The binder covers a patch of the bacterial protein YtrA, a putative helix-turn-helix transcriptional repressor, where helices and loops bring together leucines, a phenylalanine and a proline. Glutamines and an aspartate border this hydrophobic surface. All structures and outcomes here are computed, reflecting how a model predicts the interface rather than anything measured in a laboratory.

The target sequence is MPDYPPVLQIDLASELPASEQIVRGLRATLLAGQFRPGDQLPSVRQLALDLGVHHNTVAGAYRQLAEEGWLDLRRGRGATVIERPRPEPTPRAEAEFRQRLNEVVVKALAEGVPGEAVVRELKALIGKLEKGERR

The starting minibinder, 71 residues long, is DIDFEKIFRELLEKAKGFSDEDLEELFEVFLEVARREMKKLGEPPAKVFSMHVRLNRILQEHIERQREENQ

Computed backbone of the complex, before any changes:
Amino acid sequence: MPDYPPVLQIDLASELPASEQIVRGLRATLLAGQFRPGDQLPSVRQLALDLGVHHNTVAGAYRQLAEEGWLDLRRGRGATVIERPRPEPTPRAEAEFRQRLNEVVVKALAEGVPGEAVVRELKALIGKLEKGERR
Amino acid sequence: DIDFEKIFRELLEKAKGFSDEDLEELFEVFLEVARREMKKLGEPPAKVFSMHVRLNRILQEHIERQREENQ
């Protein structure tokens, strides 16, 4: 099953603003390689209809991704995916990831999430990553 | 032209009473078929992505309605 970026959806129960949820979901989609440089994303209007949000929310997310170097928003062309240089992996990035992961797990346990649930969720993530890596 | 949104809505009506987990599995299978058909037809990536987003929203709304009816 080739699918595994997360599907882009809005979680109304989340504390994150809808625009931030869209930025995160689109960043994940772009990292997964669903679009190649030169491909267009859906128009702001189309994606807003698909998600059930105001077009300004999607427009804001597209502008942020353009500022991050993912998209070209030139007038009359829509949102075009642009080539990004691949960063070299760094030990600092891996160490920061490990630290953030530990903090998330510790916070979940402190908030009363059962350890069994944490393990179950982590195993699910491992499964998704291993399916993606077989590519 | 294949109207995946209409077909999926009809499929969900026939899957009345499925658990959330079975509905999610049904969605994954349907999405795989739809993606393959759109790729075969040469549909642009934006359209495939838009279809995925739209079908997922349809699924989530259906699950929510089914939960409310069962309460």
């Amino acid at each position: 099953m080739p699918d595994y970026p997360p599907v882009l959806q809005i979680d109304l129960a989340s504390e994150l603003p809808a625009s931030e949820q869209i930025v995160r979901g689109l960043r994940a989609t772009l990292l997964a390689g669903q679009f190649r440089p030169g491909d267009q994303l859906p128009s702001v209007r189309q994606l807003a209809l698909d998600l059930g949000v105001h077009h300004n929310t999607v427009a804001g997310a597209y502008r942020q991704l353009a500022e991050e170097g993912w998209l070209d928003l030139r007038r009359g062309r829509g949102a075009t995916v642009i080539e990004r240089p691949r960063p070299e992996p760094t030990p600092r990035a891996e160490a920061e990831f490990r630290q953030r992961l530990n903090e998330v797990v510790v916070k979940a346990l402190a908030e009363g999430v059962p350890g069994e649930a944490v393990v179950r969720e982590l195993k699910a993530l491992i499964g998704k990553l291993e399916k993606g890596e077989r590519r | 032209d294949i109207d995946f949104e209409k077909i999926f809505r009809e499929l969900l009506e026939k899957a009345k009473g499925f658990s959330d987990e079975d509905l999610e599995e049904l969605f994954e299978v349907f999405l795989e078929v739809a993606r393959r058909e759109m790729k075969k037809l040469g549909e642009p990536p934006a359209k495939v992505f838009s279809m995925h987003v739209r079908l997922n929203r349809i699924l989530q709304e259906h699950i929510e309605r089914q939960r409310e009816e069962n309460q």

The binder meets this surface mainly with its third helix. Each design is made from the best one so far, the baseline, and compared with it. Replacement positions always refer to the binder.

The first design changes S to K at position 50 and V to L at position 53. The serine hydrogen-bonds to target D50, and the valine sits against target L8, L47, D50 and L51. The pair is strongly disfavored by the calculation, which no longer places the binder reliably. Lysine could in principle pair with aspartate, but there may be too little room here for longer side chains.

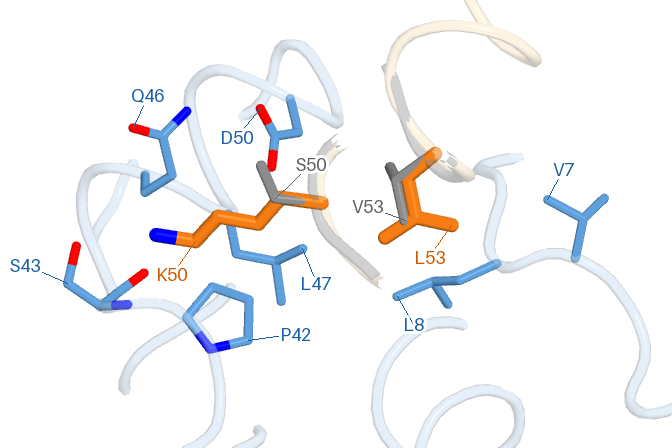
S to K at 50 and V to L at 53 are overlaid on the baseline pose, with old side chains gray, new ones orange, and target residues, including L8, L47 and D50, blue. Dashes in these pictures mark polar contacts in a single prediction; only those that persist from model to model count as bonds in the text.

The next design changes F to P at position 49, V to M at 53, R to M at 54 and Q to F at 60. The phenylalanine lies among target L8, L26, T29, F35 and P42, next to the valine's site. The arginine forms a salt bridge with target D50, and the glutamine grazes target Q9. This set is predicted to be highly deleterious, and no dependable complex emerges. Proline is a likely contributor, since it removes the aromatic ring and disrupts helical hydrogen bonding.

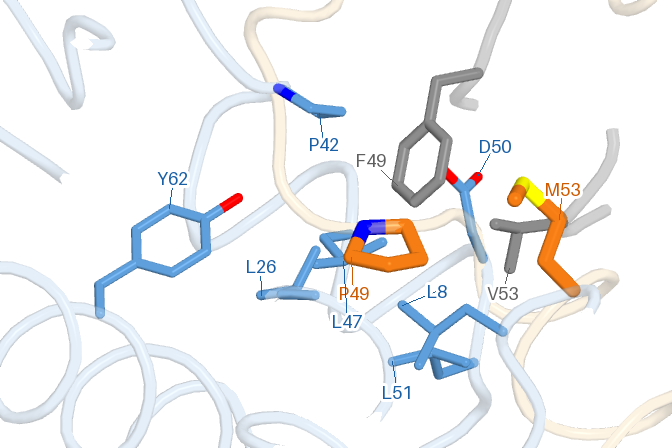
F to P at 49 and V to M at 53 are overlaid on the baseline pose near target L8, L26, P42 and L47.

Another design changes E to V at position 28 and N to I at 56. The glutamate, on helix 2, brushes target M1 and Y4, while the asparagine touches target V7 and hydrogen-bonds to Q9. The replacements are predicted to diminish binding sharply. Valine rests on target Y4, and isoleucine keeps the V7 contact without the hydrogen bond. A branched hydrophobic residue may suit this partly polar edge poorly, though the contacts hardly explain so large a loss.

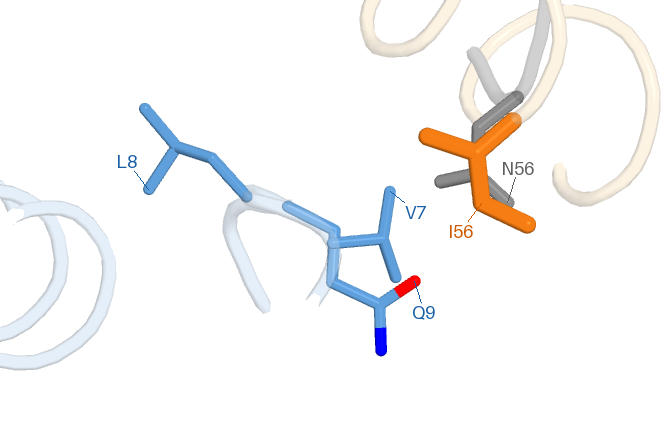
N to I at 56 is shown with target V7, L8 and Q9.

Next come E to I at position 32, which has no lasting target contact, and R to I at 54, the salt-bridge partner of target D50. The calculation strongly disfavors them and finds no convincing binding arrangement. Loss of the charge pair is the more obvious explanation, although neither replacement is tested alone.

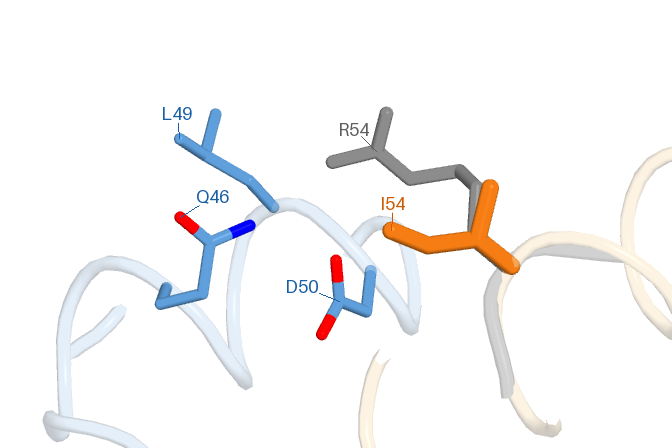
R to I at 54 is overlaid on the baseline pose beside target Q46, L49 and D50.

The following design combines E to M at position 28, A to S at 46, F to Y at 49 and R to K at 54. The alanine nestles against target L41 and P42, and the others meet target Y4, the hydrophobic patch and D50, respectively. The combination is predicted to be deleterious. Yet the main contacts survive, including the salt bridge, while methionine leans on target Y4 and tyrosine hydrogen-bonds to target T29. Burying new hydroxyl groups may cost more than that bond repays.

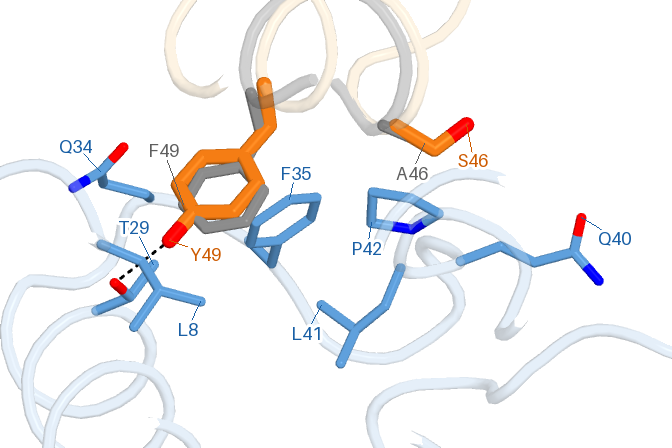
F to Y at 49 and A to S at 46 appear with target T29, F35, L41 and P42.

Now A to V at position 46 joins R to K at 54, R to F at 57 and Q to Y at 60. Binder R57 lies along target L51 and hydrogen-bonds to the backbone of target L49, while the others meet target L41 and P42, D50 and, faintly, Q9. A large loss of binding is predicted, with no trustworthy placement. Crowding at 46 or removal of the backbone bond could be responsible.

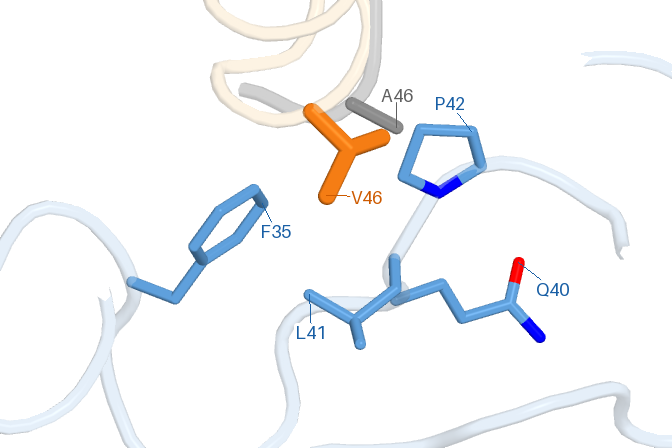
A to V at 46 is overlaid on the baseline pose near target F35, L41 and P42.

A further design changes A to I at position 46, against target L41 and P42, and R to Q at 57, against target L49 and L51. It is heavily disfavored by the calculation, and the binder's position becomes uncertain. Alanine probably permits a close approach that isoleucine obstructs, and glutamine may also lack arginine's reach.

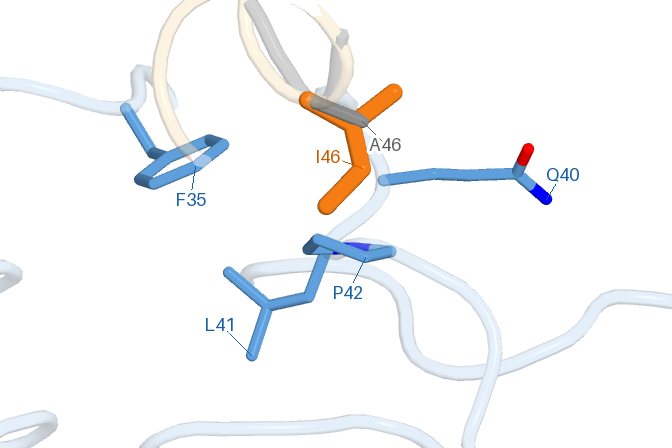
A to I at 46 is overlaid on the baseline pose beside target F35, Q40, L41 and P42.

A to I at position 46 is then paired with S to Y at 50, R to K at 57 and Q to S at 60. The original residues run from target L41 and P42, past D50 and L51, to the edge of Q9. The set is predicted to be severely deleterious and yields no reliable complex. Keeping a positive charge at 57 is not enough, perhaps because bulk at 46 and 50 holds the helix away.

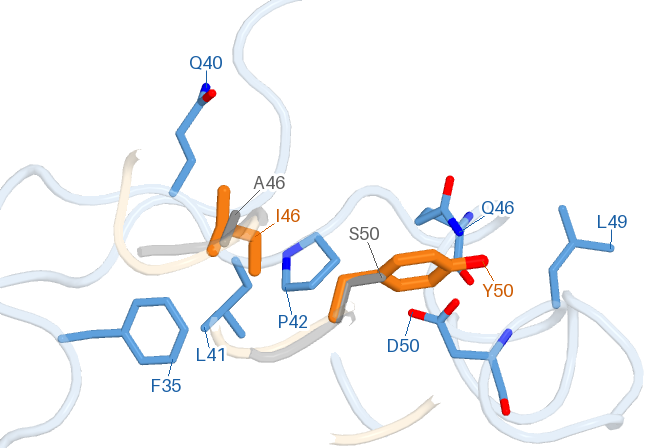
A to I at 46 and S to Y at 50 are overlaid on the baseline pose near target L41, P42 and D50.

The next design changes A to H at position 15, which makes no regular target contact from helix 1, and H to Q at 52, which touches target V7. It is favored by the calculation, and both replacements enter the baseline. Glutamine keeps the V7 contact and adds a hydrogen bond to target Q34. Binder F27 and P45 gain contacts with target V7 and D39, respectively, while binder V53 loses target L47. The new bond is a plausible cause, though an indirect effect of binder H15 cannot be excluded.

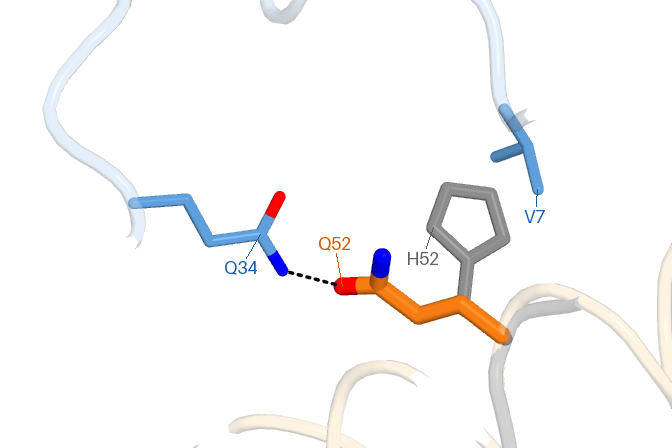
H to Q at 52 is shown with target V7 and Q34.

On this baseline, F to A at position 27 accompanies F to T at 49, V to I at 53 and R to K at 54. The phenylalanines cover target V7 and the hydrophobic patch, and the other two both touch target D50. These replacements are predicted to diminish binding greatly, leaving no well-defined complex. Removing both rings probably strips away too much hydrophobic packing.

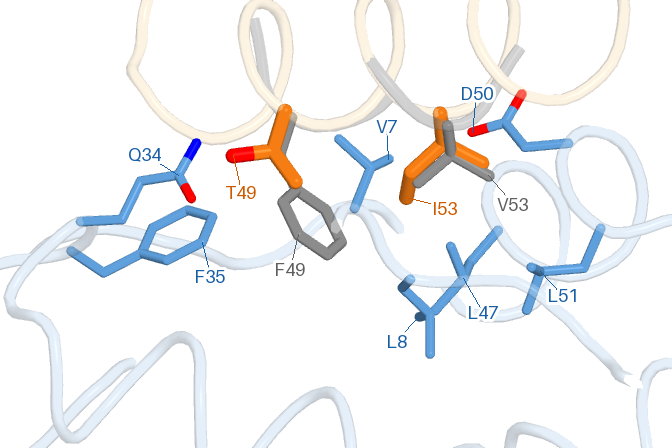
F to T at 49 and V to I at 53 are overlaid on the baseline pose near target L8, F35, D50 and L51.

Another design changes F to Y at position 27, beside target V7, and R to E at 54, opposite target D50. The calculation strongly disfavors it. Both the tyrosine and binder Q52 lose touch with target V7, and the glutamate lies close to target D50. Turning a salt bridge into a repulsion between negative charges likely explains much of the loss.

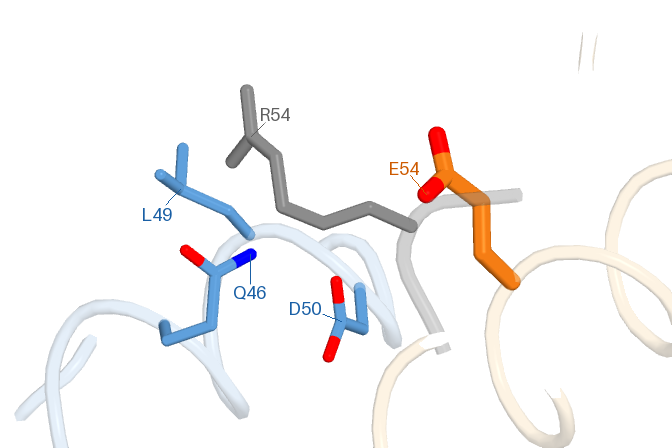
R to E at 54 appears with target Q46, L49 and D50.

S to A at position 50 and N to F at 56 replace the residues that hydrogen-bond to target D50 and Q9. The predicted effect is highly deleterious. Alanine scarcely reaches target D50, phenylalanine lies on target V7 and Q9, and binder R57 slips off target L51. The missing serine bond, the bulky ring or both may unsettle the helix.

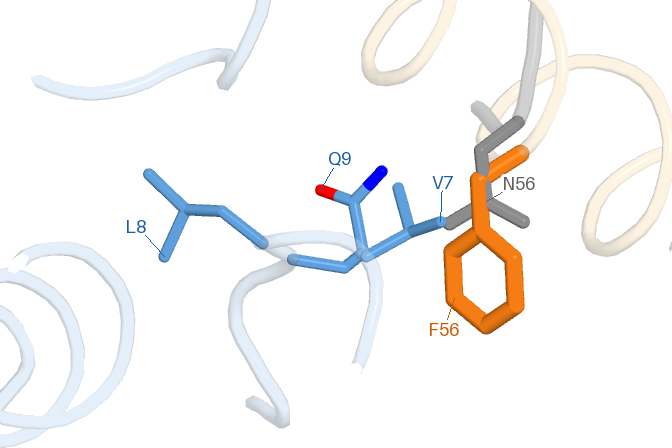
N to F at 56 is shown beside target V7, L8 and Q9.

Next, F to Y at position 49, in the hydrophobic patch, is combined with S to G at 50, the hydrogen-bond partner of target D50. This design is predicted to diminish binding. Tyrosine keeps most of the patch but loses target L8, and glycine only skims target D50, although binder Q60 now rests on target Q9. The extra hydroxyl may again fit poorly, and glycine both removes a hydrogen bond and tends to destabilize helices.

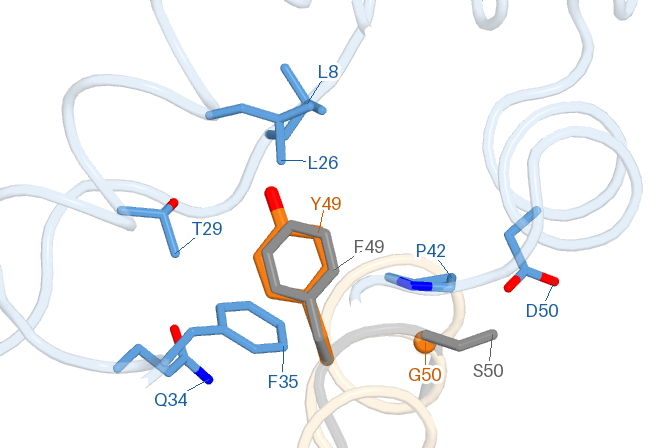
F to Y at 49 and S to G at 50 appear with target L8, T29, F35 and D50.

The following design changes D to Q at position 3, E to Q at 28, V to A at 29 and P to S at 44, in a loop. None of these residues consistently touches the target in the baseline. The set is predicted to boost binding, and all four are carried forward. Binder Q28 now lies against target Y4, while binder R35 loses Y4 and binder Q52 loses target V7. Removing negative charge may help near an acidic target surface, but the contacts do not settle the cause: valine and methionine at 28 also reach target Y4, in disfavored designs.

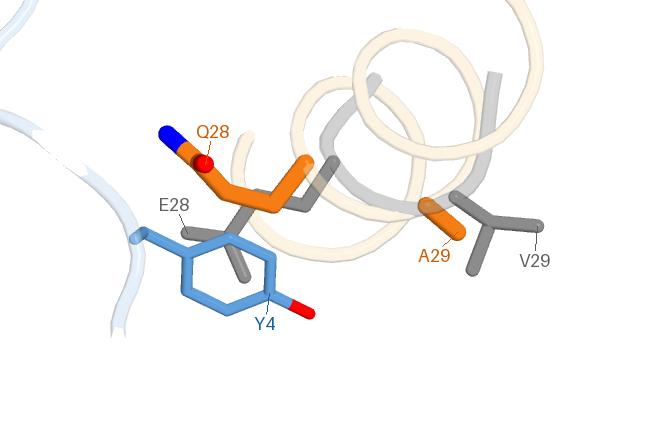
E to Q at 28 and V to A at 29 are shown with target Y4.

From the new baseline come I to Q at position 7, which has no steady partner, and N to A at 56, which touches target V7 and bonds to Q9. They are predicted to be neutral and are not kept. Alanine contacts target Q9, binder V53 gains target L8, and binder Q60 hydrogen-bonds to the backbone of target I10. The asparagine's bond thus seems replaceable, suggesting that any harm from isoleucine or phenylalanine here comes from bulk.

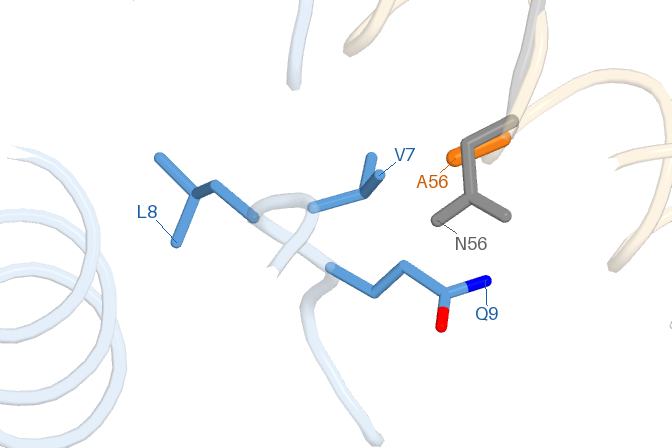
N to A at 56 appears beside target V7, L8 and Q9.

Another design changes F to I at position 27, on target V7, and V to H at 53, on target L47, D50 and L51. It is strongly disfavored by the calculation. The binder shifts, with isoleucine out of contact and histidine meeting target V7, L8 and D50 and bonding to the L8 backbone. New contacts form near the target's N terminus, including a salt bridge from binder K39 to target D3, but binder A46 loses target P42 and binder F49 loses target T29. Histidine seems too large or polar for the valine's place.

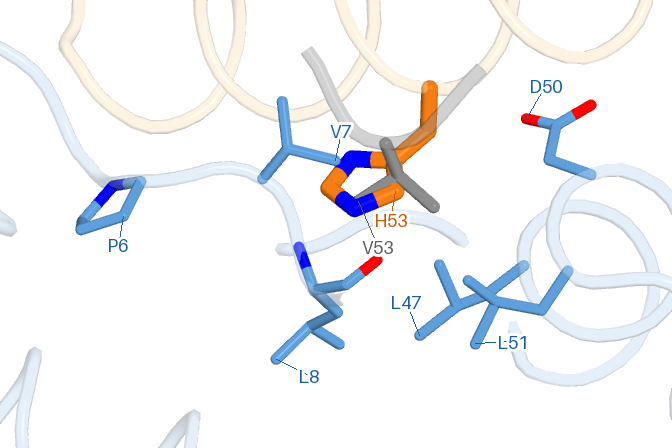
V to H at 53 is shown with target V7, L8, L47, D50 and L51.

The next design makes the replacements P to N at position 45, F to L at 49, S to R at 50 and R to D at 57. The proline touches target F35 and D39, and the others engage the hydrophobic patch, target D50, and target L49 and L51. Predicted binding falls steeply, and the binder finds no dependable position. Leucine may underfill the patch, and aspartate cannot donate arginine's hydrogen bond, but the effects cannot be separated.

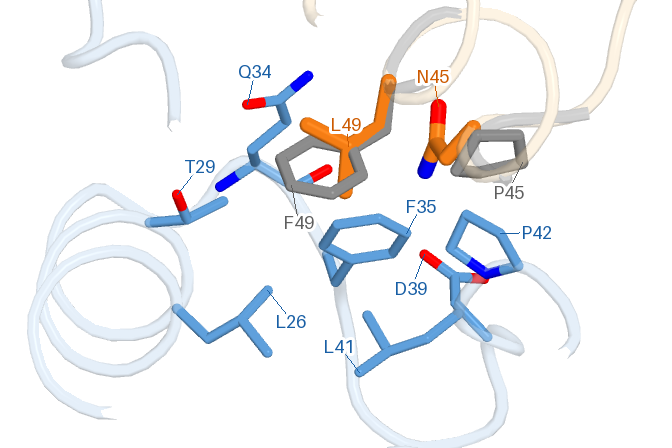
F to L at 49 and P to N at 45 are overlaid on the baseline pose near target L26, F35, D39 and P42.

E to K at position 25 and H to F at 62 alter two residues without persistent target contacts. The calculation is indifferent to the pair, so the baseline stands. Binder R57 gains a hydrogen bond to the backbone of target D50, but neither new residue engages the target, which probably explains the unchanged outcome.

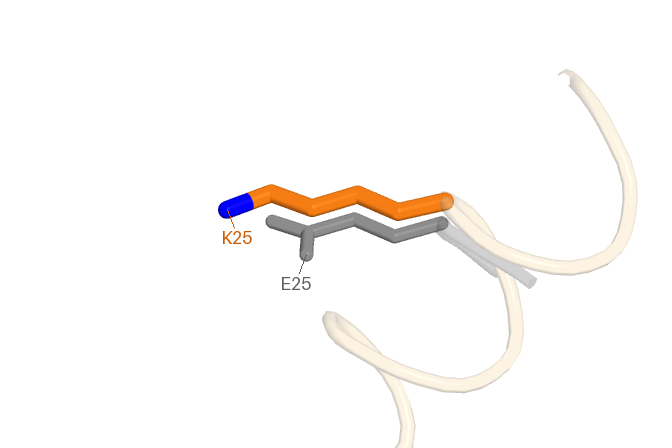
E to K at 25 is shown with no target residue near enough to draw.

R to A at position 57 and Q to L at 60 replace the arginine that meets target L49 and L51 and the glutamine that grazes target Q9. The design is predicted to be deleterious. Leucine settles against target Q9, while alanine makes no lasting contact. The added packing apparently fails to make up for the arginine's backbone bond and long contact surface.

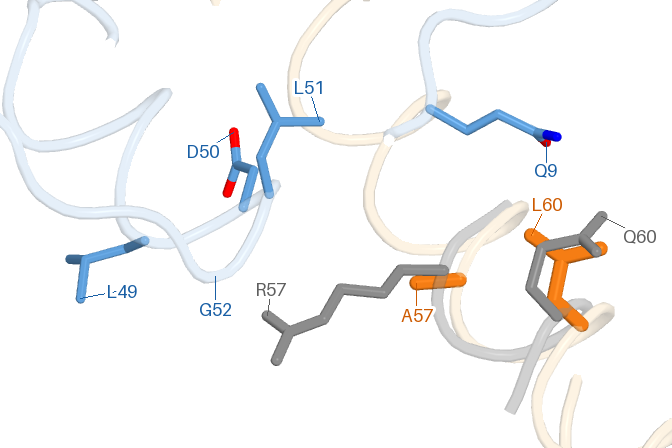
R to A at 57 and Q to L at 60 appear with target Q9, L49 and L51.

The best design overall therefore carries D to Q at position 3, A to H at 15, E to Q at 28, V to A at 29, P to S at 44 and H to Q at 52. The calculation favors it over the start and models its interface with confidence.

Its sequence is DIQFEKIFRELLEKHKGFSDEDLEELFQAFLEVARREMKKLGESPAKVFSMQVRLNRILQEHIERQREENQ

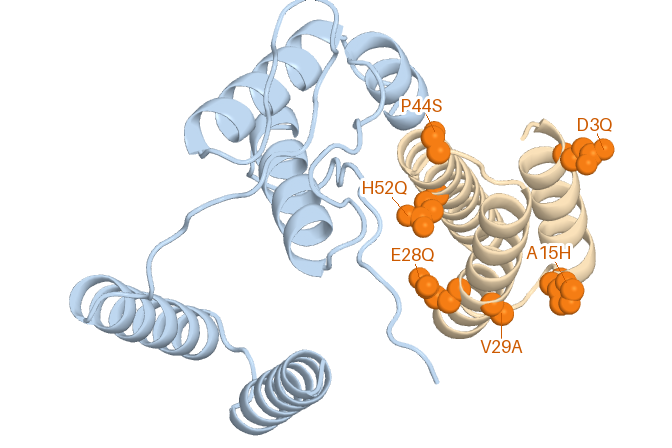
The whole final complex shows the target in pale blue and the binder in pale orange, with side chains that differ from the start as orange spheres.

Against this target, the predictions favor a closely fitting helix with phenylalanine at 49 in the hydrophobic patch, flanked by compact residues: proline at 45, alanine at 46 and valine at 53. Around that core they favor serine at 50 and a positive side chain at 54 for target D50, glutamine at 52 for target Q34, and arginine at 57 for the backbone of target L49. Position 56 appears to accept asparagine or alanine, while binder F27 and Q28 cover target V7 and Y4 from helix 2.

Because replacements always come in groups, these individual preferences are inferences. The predictions argue against extra bulk at 46, 50, 53 or 56, against a smaller residue or an added hydroxyl at 49, against a neutral or acidic residue at 54, and against giving up the serine at 50 or the arginine at 57.